Engineering a nanobody against a DUF952 protein from Demequina

The target was a DUF952 domain-containing protein from Demequina, possibly a single domain of it. Its site comprised a proline-rich loop and neighbouring helix and strand residues.

Target sequence: MNLENREYYYHLALAEFWPPAPGEPYEQSTIDSTLQQEGYIHLSRASQVRHVADKFYKGREDVILLTIDSELLDSRVEFEKSPDHELPFPHLFGPIMQRAVIHTDRVQLDEDGLLLLDQLLPV

Starting nanobody: QVQLQESGGGLVQAGGSLRLSCAASGNISSIINMGWYRQAPGKEREFVAGILDEFTRYADSVKGRFTISRDNAKNTVYLQMNSLKPEDTAVYYCAAETTTSEDLYWGQGTQVTVSS

Predicted complex (target, then binder):
């Protein structure tokens, strides 16, 4: 079955929060914040992951890239502009249920301490 | 549908070890997360440990003492329980989260009793 119209979002999770207990939702947002604190979970399109990684996740060896099928999300997504990026980011106004995460990658660092994303994201 | 069968429970002295097993059958490809919960008399069922692919998660009360692992060839998840304490006494349930159901699938449970 070809799912040609699937839209994917991405999220950089810390290993201490992935995975949740079986049956529990994922409720972390960008590093150091939660769904409850922000009111939404910050997601990225493929082209935006590098910006988030460089800004918040430099040098970390505990990062997991979550690939999220937008059609499996249970809550609304609104695209909201951030002052430091030219395109709006998808904000999920609810938790990520584990079934919506269709792929995960443990992210390694390059020589400069930046997250190695080239092989993990579509071009 | 998924069926789960636990084994390995029993009576053990404090400080001892047990290894629980949970064999999964049925619609294995739908399973995304598996783990162990436990329920002591008079208490609510509580999370113990979970495994999704190579990623694991533990309740704070068991970190450093319990280890969850998986043998994908056997569709079996294990819970190695070391340094057991009387407060670990409970019925241990295997649980599976799937892509096809909102509810967890549960095994029948296996009794673990830790004597002081």
């Amino acid at each position: 079955m070809n799912l040609e119209n699937r839209e994917y979002y991405y999220h950089l999770a810390l290993a201490e929060f992935w995975p949740p207990a079986p049956g529990e939702p994922y409720e972390q947002s960008t590093i150091d914040s939660t769904l409850q604190q922000e009111g939404y979970i910050h997601l990225s399109r493929a082209s935006q992951v590098r910006h988030v990684a460089d800004k918040f996740y430099k040098g970390r060896e505990d990062v997991i890239l979550l690939t999220i099928d937008s059609e499996l999300l249970d809550s609304r997504v609104e695209f909201e502009k951030s002052p430091d990026h030219e395109l709006p980011f998808p904000h999920l106004f609810g938790p990520i249920m584990q079934r919506a995460v269709i792929h995960t990658d443990r992210v390694q660092l390059d020589e400069d301490g930046l997250l190695l994303l080239d092989q993990l994201l579509p071009v | 549908q998924v069926q789960l069968q636990e084994s390995g429970g029993g009576l053990v002295q404090a400080g001892g070890s047990l290894r629980l097993s949970c064999a999964a059958s049925g619609n294995i490809s739908s399973i995304i997360n598996m783990g162990w919960y436990r329920q002591a008399p008079g208490k609510e069922r509580e999370f113990v440990a979970g495994i999704l692919d190579e990623f694991t998660r533990y309740a704070d009360s068991v970190k450093g003492r319990f280890t969850i692992s998986r043998d994908n060839a056997k569709n079996t998840v294990y819970l190695q329980m070391n340094s057991l304490k009387p407060e670990d006494t409970a019925v241990y349930y295997c649980a599976a989260e799937t892509t096809t159901s909102e509810d967890l699938y549960w095994g029948q449970g296996t009794q673990v009793t830790v004597s002081s």

Residues are numbered sequentially along each chain, not by an antibody scheme. The target loop consisted of W18, P19, P20, A21, P22 and G23, with Q98 and R99 in a helix and I64, T104, D105 and R106 in strands. The nanobody met this surface with all three complementarity-determining regions (CDRs) and its framework residues Y37 and F47. Every structure and outcome here was computed, and no binding was measured. Each trial was built on, and compared with, the best design so far, called the template.

Trial 1. G50D/F55S/R57G, all in CDR2, was predicted to bind far more weakly than the starting design. In the template, F55 lay against target W18, P19, I64 and R106, while R57 hydrogen-bonded to the backbone of target E16. The variant could not be placed reliably. Serine would cover little of that largely nonpolar patch, and aspartate may have crowded target P22.

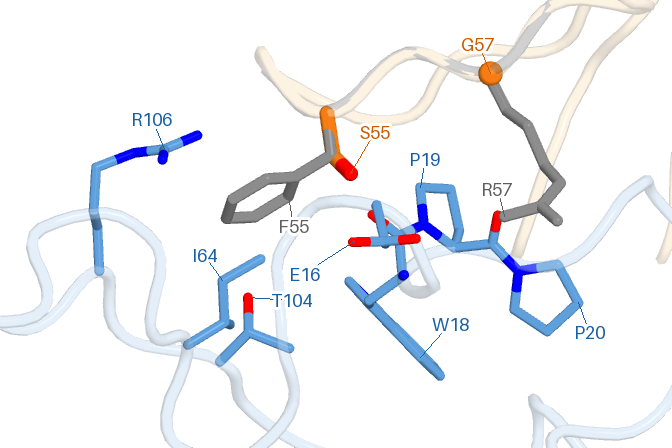
F55S and R57G laid onto the template's pose near target E16, W18, I64 and R106, with old side chains gray, new ones orange and target residues blue. In every panel, a dashed line is a polar contact in that particular model; the discussion ignores those that don't recur across predictions.

Trial 2. I32Q/R57M/E97Y, spanning the three CDRs, was expected to hurt greatly. Binder I32 had rested on target Q98 and R99, and E97 had hydrogen-bonded to target Q98 and the G23 backbone. No dependable complex emerged. A polar residue at 32 or a long phenol at 97 may have fitted poorly beside the helix.

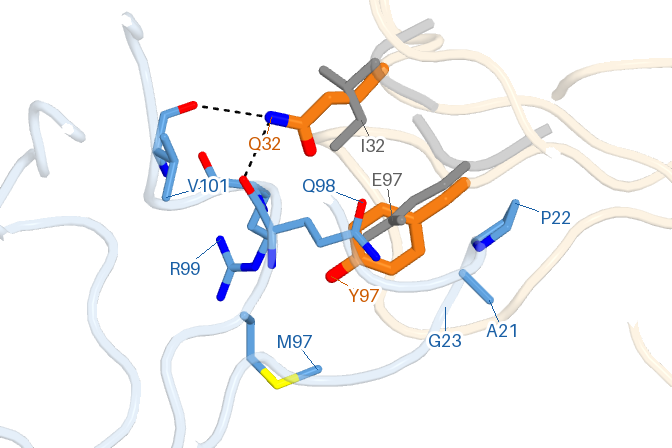
E97Y and I32Q beside target G23, Q98 and R99.

Trial 3. N33D/G35Q/R57Y underperformed in silico. In CDR1, N33 had linked target Q98 and the P20 backbone through hydrogen bonds. The variant adopted a different pose, with D33 forming a salt bridge to target K55 and Y57 lying against target K55 and F56. Aspartate lacks the amide donor that a backbone carbonyl needs, which may have encouraged the move.

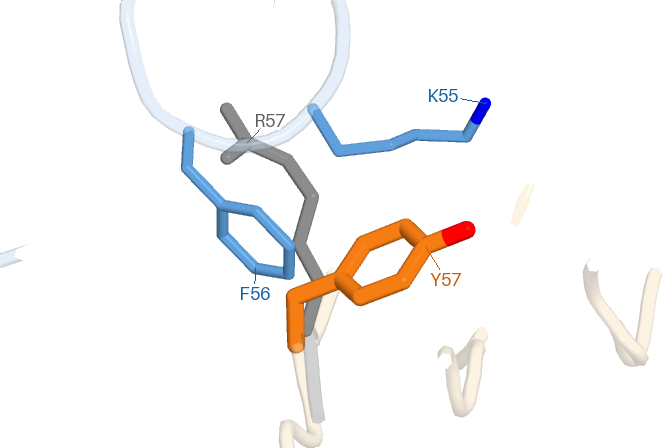
R57Y near target K55 and F56, with the old binder laid onto the new pose.

Trial 4. L52I/T56V/L104Y was predicted to bind much worse. In CDR2, I52 kept target P19 but exchanged W18 for Q98, while V56 remained peripheral. In CDR3, Y104 kept target G23 but lost P22. Despite gains elsewhere, binder N33 lost its hydrogen bond to target Q98 and binder F47 left target P22, suggesting a poorer seat on the loop.

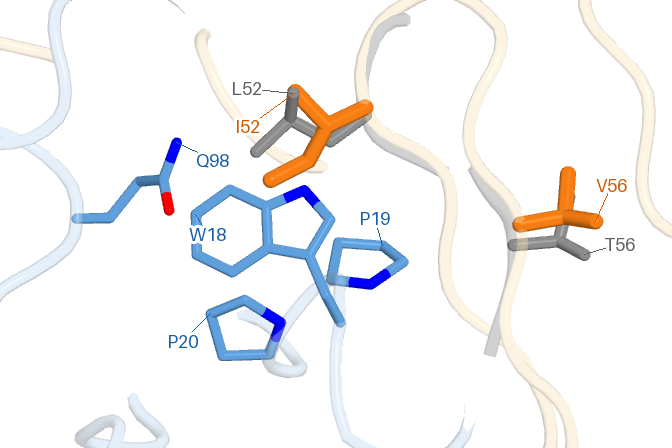
L52I and T56V beside target W18, P19 and Q98.

Trial 5. N33K/L52Y/F55I was predicted to be severely damaging. The mutations replaced the hydrogen-bonding amide of CDR1 along with the CDR2 side chains covering target W18 and P19. With no trustworthy pose to inspect, the loss could not be divided among them.

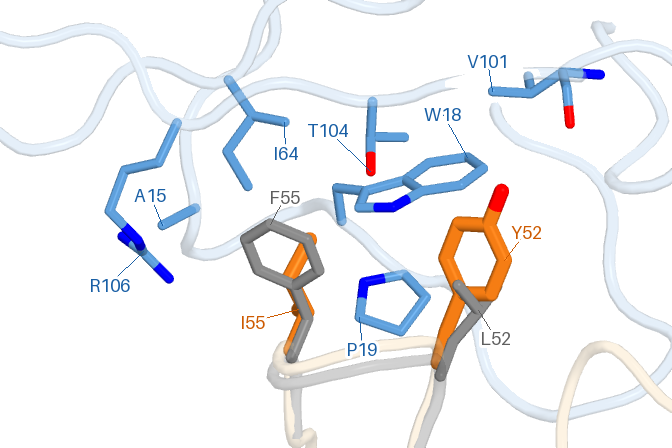
F55I and L52Y laid onto the template's pose near target W18, P19 and I64.

Trial 6. R57N/E102D was predicted to bind more tightly and became the template. Where R57 had reached the backbone of target E16, the shorter N57 hydrogen-bonded to that of target P19. In CDR3, E102 had made no consistent contact, whereas D102 formed a salt bridge with target R99. Either the new backbone bond or the charge pairing could have supplied the gain.

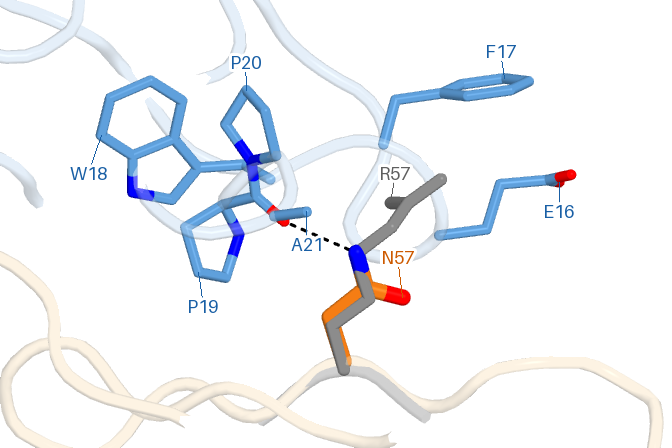
R57N beside target residues E16 to A21.

Trial 7. G50Y/T99E/L104F fell far below the new template in silico and gave no reliable complex. Binder G50 had grazed target P22, T99 had grazed target R99, and L104 had covered target P22 and G23. A ring in place of glycine may have occupied space needed by the target loop.

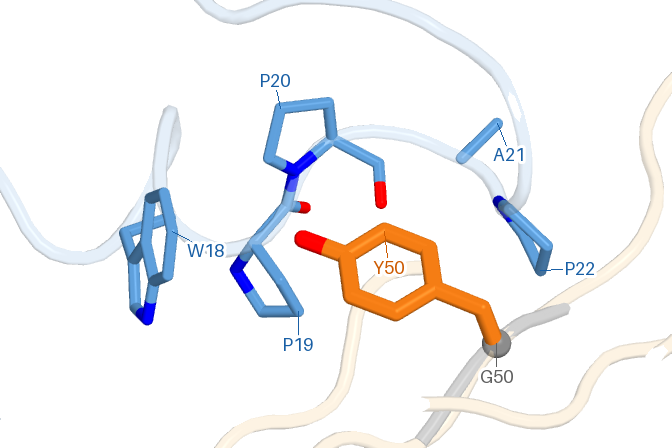
G50Y laid onto the template's pose near target W18 to P22.

Trial 8. With N57Y/T99V/L104Y, predicted binding was far weaker. The variant gave up the amide that bonded to the backbone of target P19, as well as the leucine over target P22 and G23. Its placement was uncertain, but tyrosines may have been too bulky along the loop.

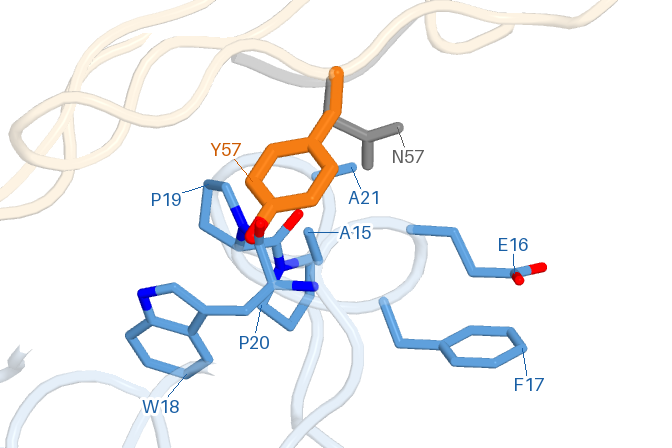
N57Y laid onto the template's pose near target A15 to A21.

Trial 9. N33T/F55L was expected to hurt substantially, and no convincing pose was found. Threonine was probably too short to link target P20 and Q98 as asparagine had. Leucine preserved hydrophobicity at binder position 55, but lacked the broad ring that had spanned target W18, P19, I64, T104 and R106.

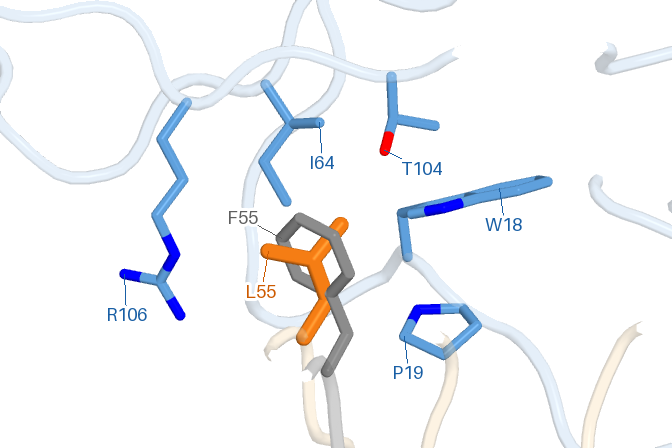
F55L among target W18, P19, I64, T104 and R106.

Trial 10. L52E/D53F/F55L was predicted to bind far worse. Binder L52 and F55 had covered target W18 and P19, while D53 had only brushed target T104. The variant had no well-defined pose. A carboxylate against those nonpolar rings may have been costly, and a phenylalanine at 53 did not rescue the design.

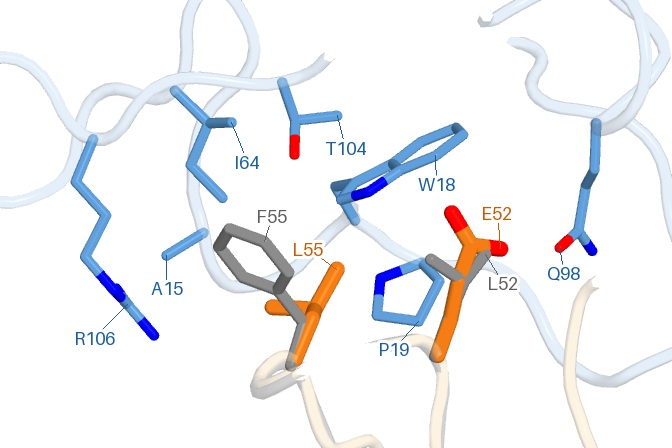
F55L and L52E laid onto the template's pose near target W18, P19 and I64.

Trial 11. L52I/F55L underperformed by a wide margin in silico. Neither new side chain reached target W18, and L55 also lost target T104 and R106. Farther away, binder N33 lost its bond to the target P20 backbone, and E97 its bond to target Q98. Shape thus appeared to matter even when hydrophobic character was conserved.

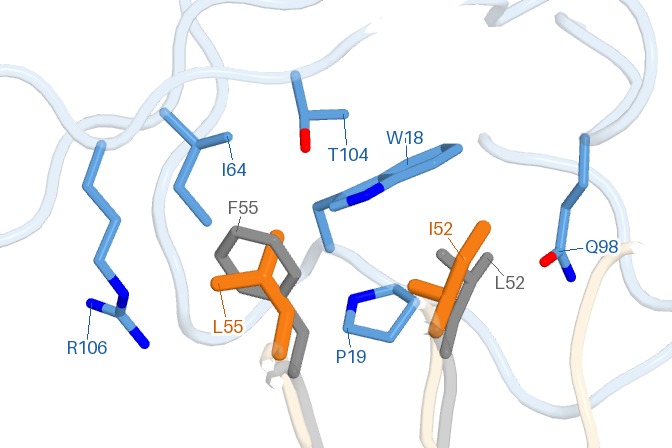
F55L and L52I beside target W18, P19, I64 and R106.

Trial 12. N33Q/E97F/D102E outperformed the template in silico, and all three mutations were carried forward. Q33 preserved the hydrogen bonds to target Q98 and the P20 backbone while also reaching target P19. F97 traded glutamate's hydrogen bonds for packing that extended to target P22. E102 kept the salt bridge to target R99, which now also bonded to the backbone of binder T98 and S101. Together, these gains apparently outweighed losses at binder I32, Y37 and L104.

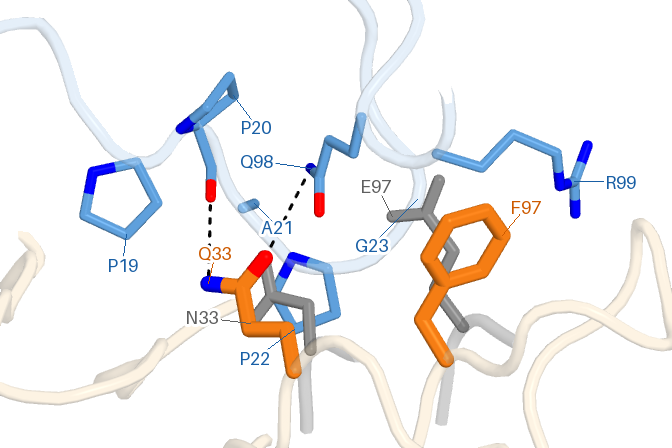
N33Q and E97F beside target P19 to G23, Q98 and R99.

Trial 13. F55P/F97V/L104Y was predicted to be highly damaging, leaving no credible pose. Proline removed the ring lying against target W18 and the strands, and may have distorted CDR2. Valine was perhaps too short to cover target P22 and Q98, while tyrosine altered another contact with P22.

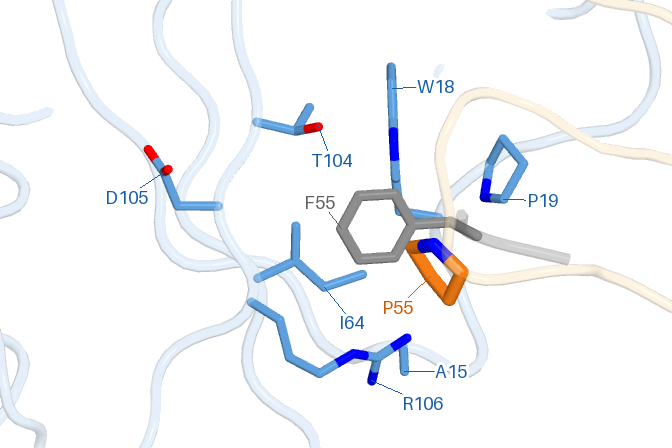
F55P laid onto the template's pose near target W18, I64, T104 and R106.

Trial 14. L52A/N57G/F97L was predicted to bind better and replaced the template. A52 retained target P19 but not W18, G57 gave up the bond to the target P19 backbone, and L97 still covered target P22 and Q98. Binder Y37 gained a hydrogen bond to the target G23 backbone and L104 regained contact with G23, although the CDR3 backbone bonds to target R99 disappeared. Smaller side chains may have let the loop settle better, but the contacts alone did not explain the gain.

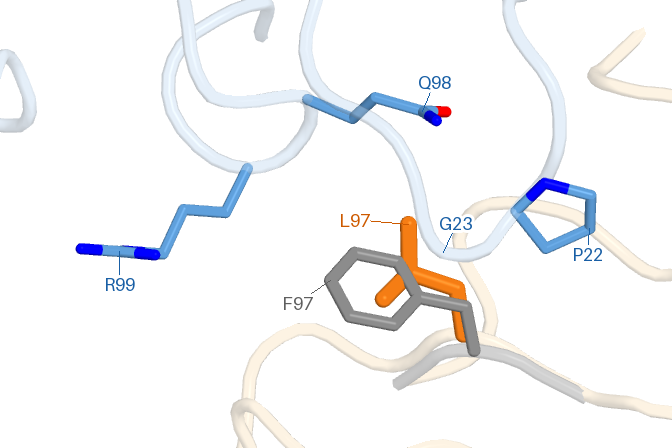
F97L beside target P22, G23, Q98 and R99.

Trial 15. G50L/A52W/F55Y was expected to weaken binding sharply. G50 had made no lasting contact, A52 had touched target P19, and F55 had fitted among target W18, I64, T104 and R106. All three mutations added bulk to CDR2, so crowding was plausible, though there was no reliable pose to confirm it.

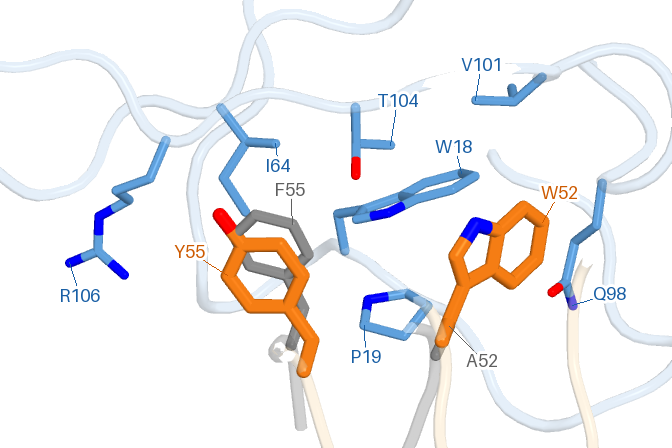
F55Y and A52W near target W18, P19, I64 and T104.

Trial 16. For G50R/F55W, the prediction was much weaker binding, with no settled placement. Arginine introduced a long, charged side chain near the target's prolines. Tryptophan kept binder position 55 aromatic but may have exceeded the space between target W18 and the strands.

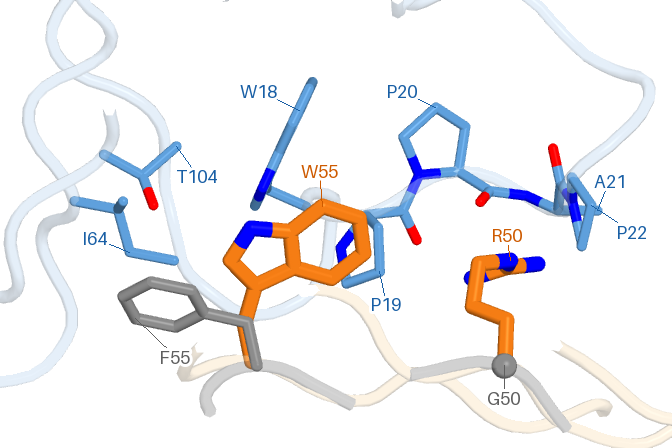
F55W and G50R laid onto the template's pose near target W18 to P22, I64 and T104.

Trial 17. Q33S/A52D/T56D greatly underperformed in silico and could not be positioned with confidence. Serine probably could not span target P20 and Q98 as glutamine had. The aspartates would have brought negative charge close to target W18 and P19, neither of which offers a countercharge.

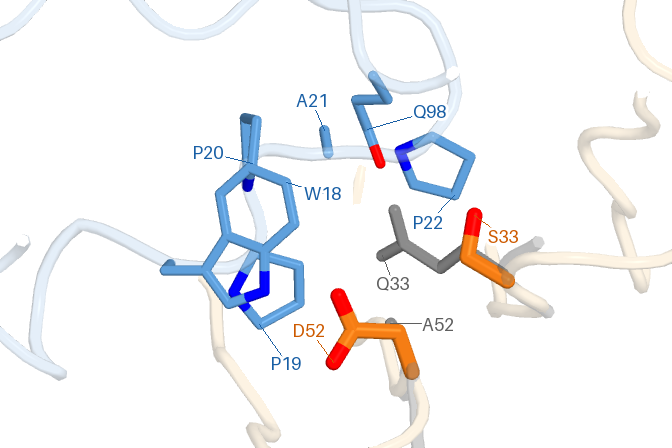
Q33S and A52D laid onto the template's pose near target P19, P20 and Q98.

Trial 18. G35S/D53G/T56A was predicted to bind more weakly. S35 gained packing against target P22, and A56 stayed peripheral, but G53 lost the hydrogen bond that D53 made to target T104 in this template. Binder Q33 also lost its bond to target Q98, L104 left target G23, and Y37 shifted its backbone bond from target G23 to P22. These losses probably outweighed the added packing.

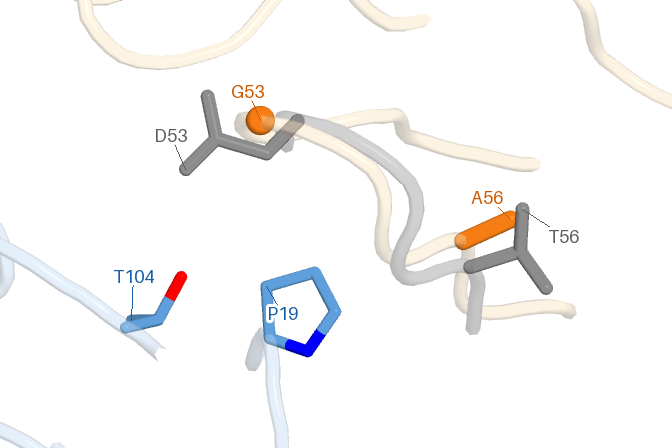
T56A and D53G beside target P19 and T104.

The best design came from trial 14 and was predicted to bind far more tightly than the start, with a confidently modelled interface. It carried N33Q/L52A/R57G/E97L, position 102 having returned to glutamate.

Final nanobody: QVQLQESGGGLVQAGGSLRLSCAASGNISSIIQMGWYRQAPGKEREFVAGIADEFTGYADSVKGRFTISRDNAKNTVYLQMNSLKPEDTAVYYCAALTTTSEDLYWGQGTQVTVSS

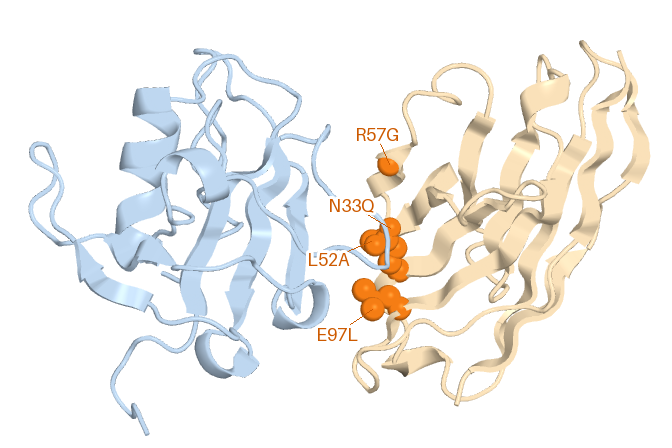
The final complex, with the target pale blue, the binder pale orange and side chains that differ from the start as orange spheres.

Overall, the predictions favored a binder that cradled the target's proline-rich loop and set a phenylalanine at position 55 against target W18, I64, T104 and R106. They favored an amide at binder position 33 to link target Q98 with the P20 backbone, and a nonpolar residue such as leucine at 97 over target P22 and Q98. Binder Y37, F47 and L104 completed the cradle, with I32 against target R99 and D53 hydrogen-bonded to target T104. Small residues were accommodated at binder positions 52 and 57. An acid at 102 could pair with target R99, although that bridge was not among the final design's contacts.

The predictions disfavored designs that replaced binder F55, even with another aromatic, added a side chain at G50, or removed the amide at 33. The same held for an aromatic at 104 and for isoleucine, acidic or aromatic residues at 52. Because every trial combined mutations, these preferences remain inferences rather than isolated effects.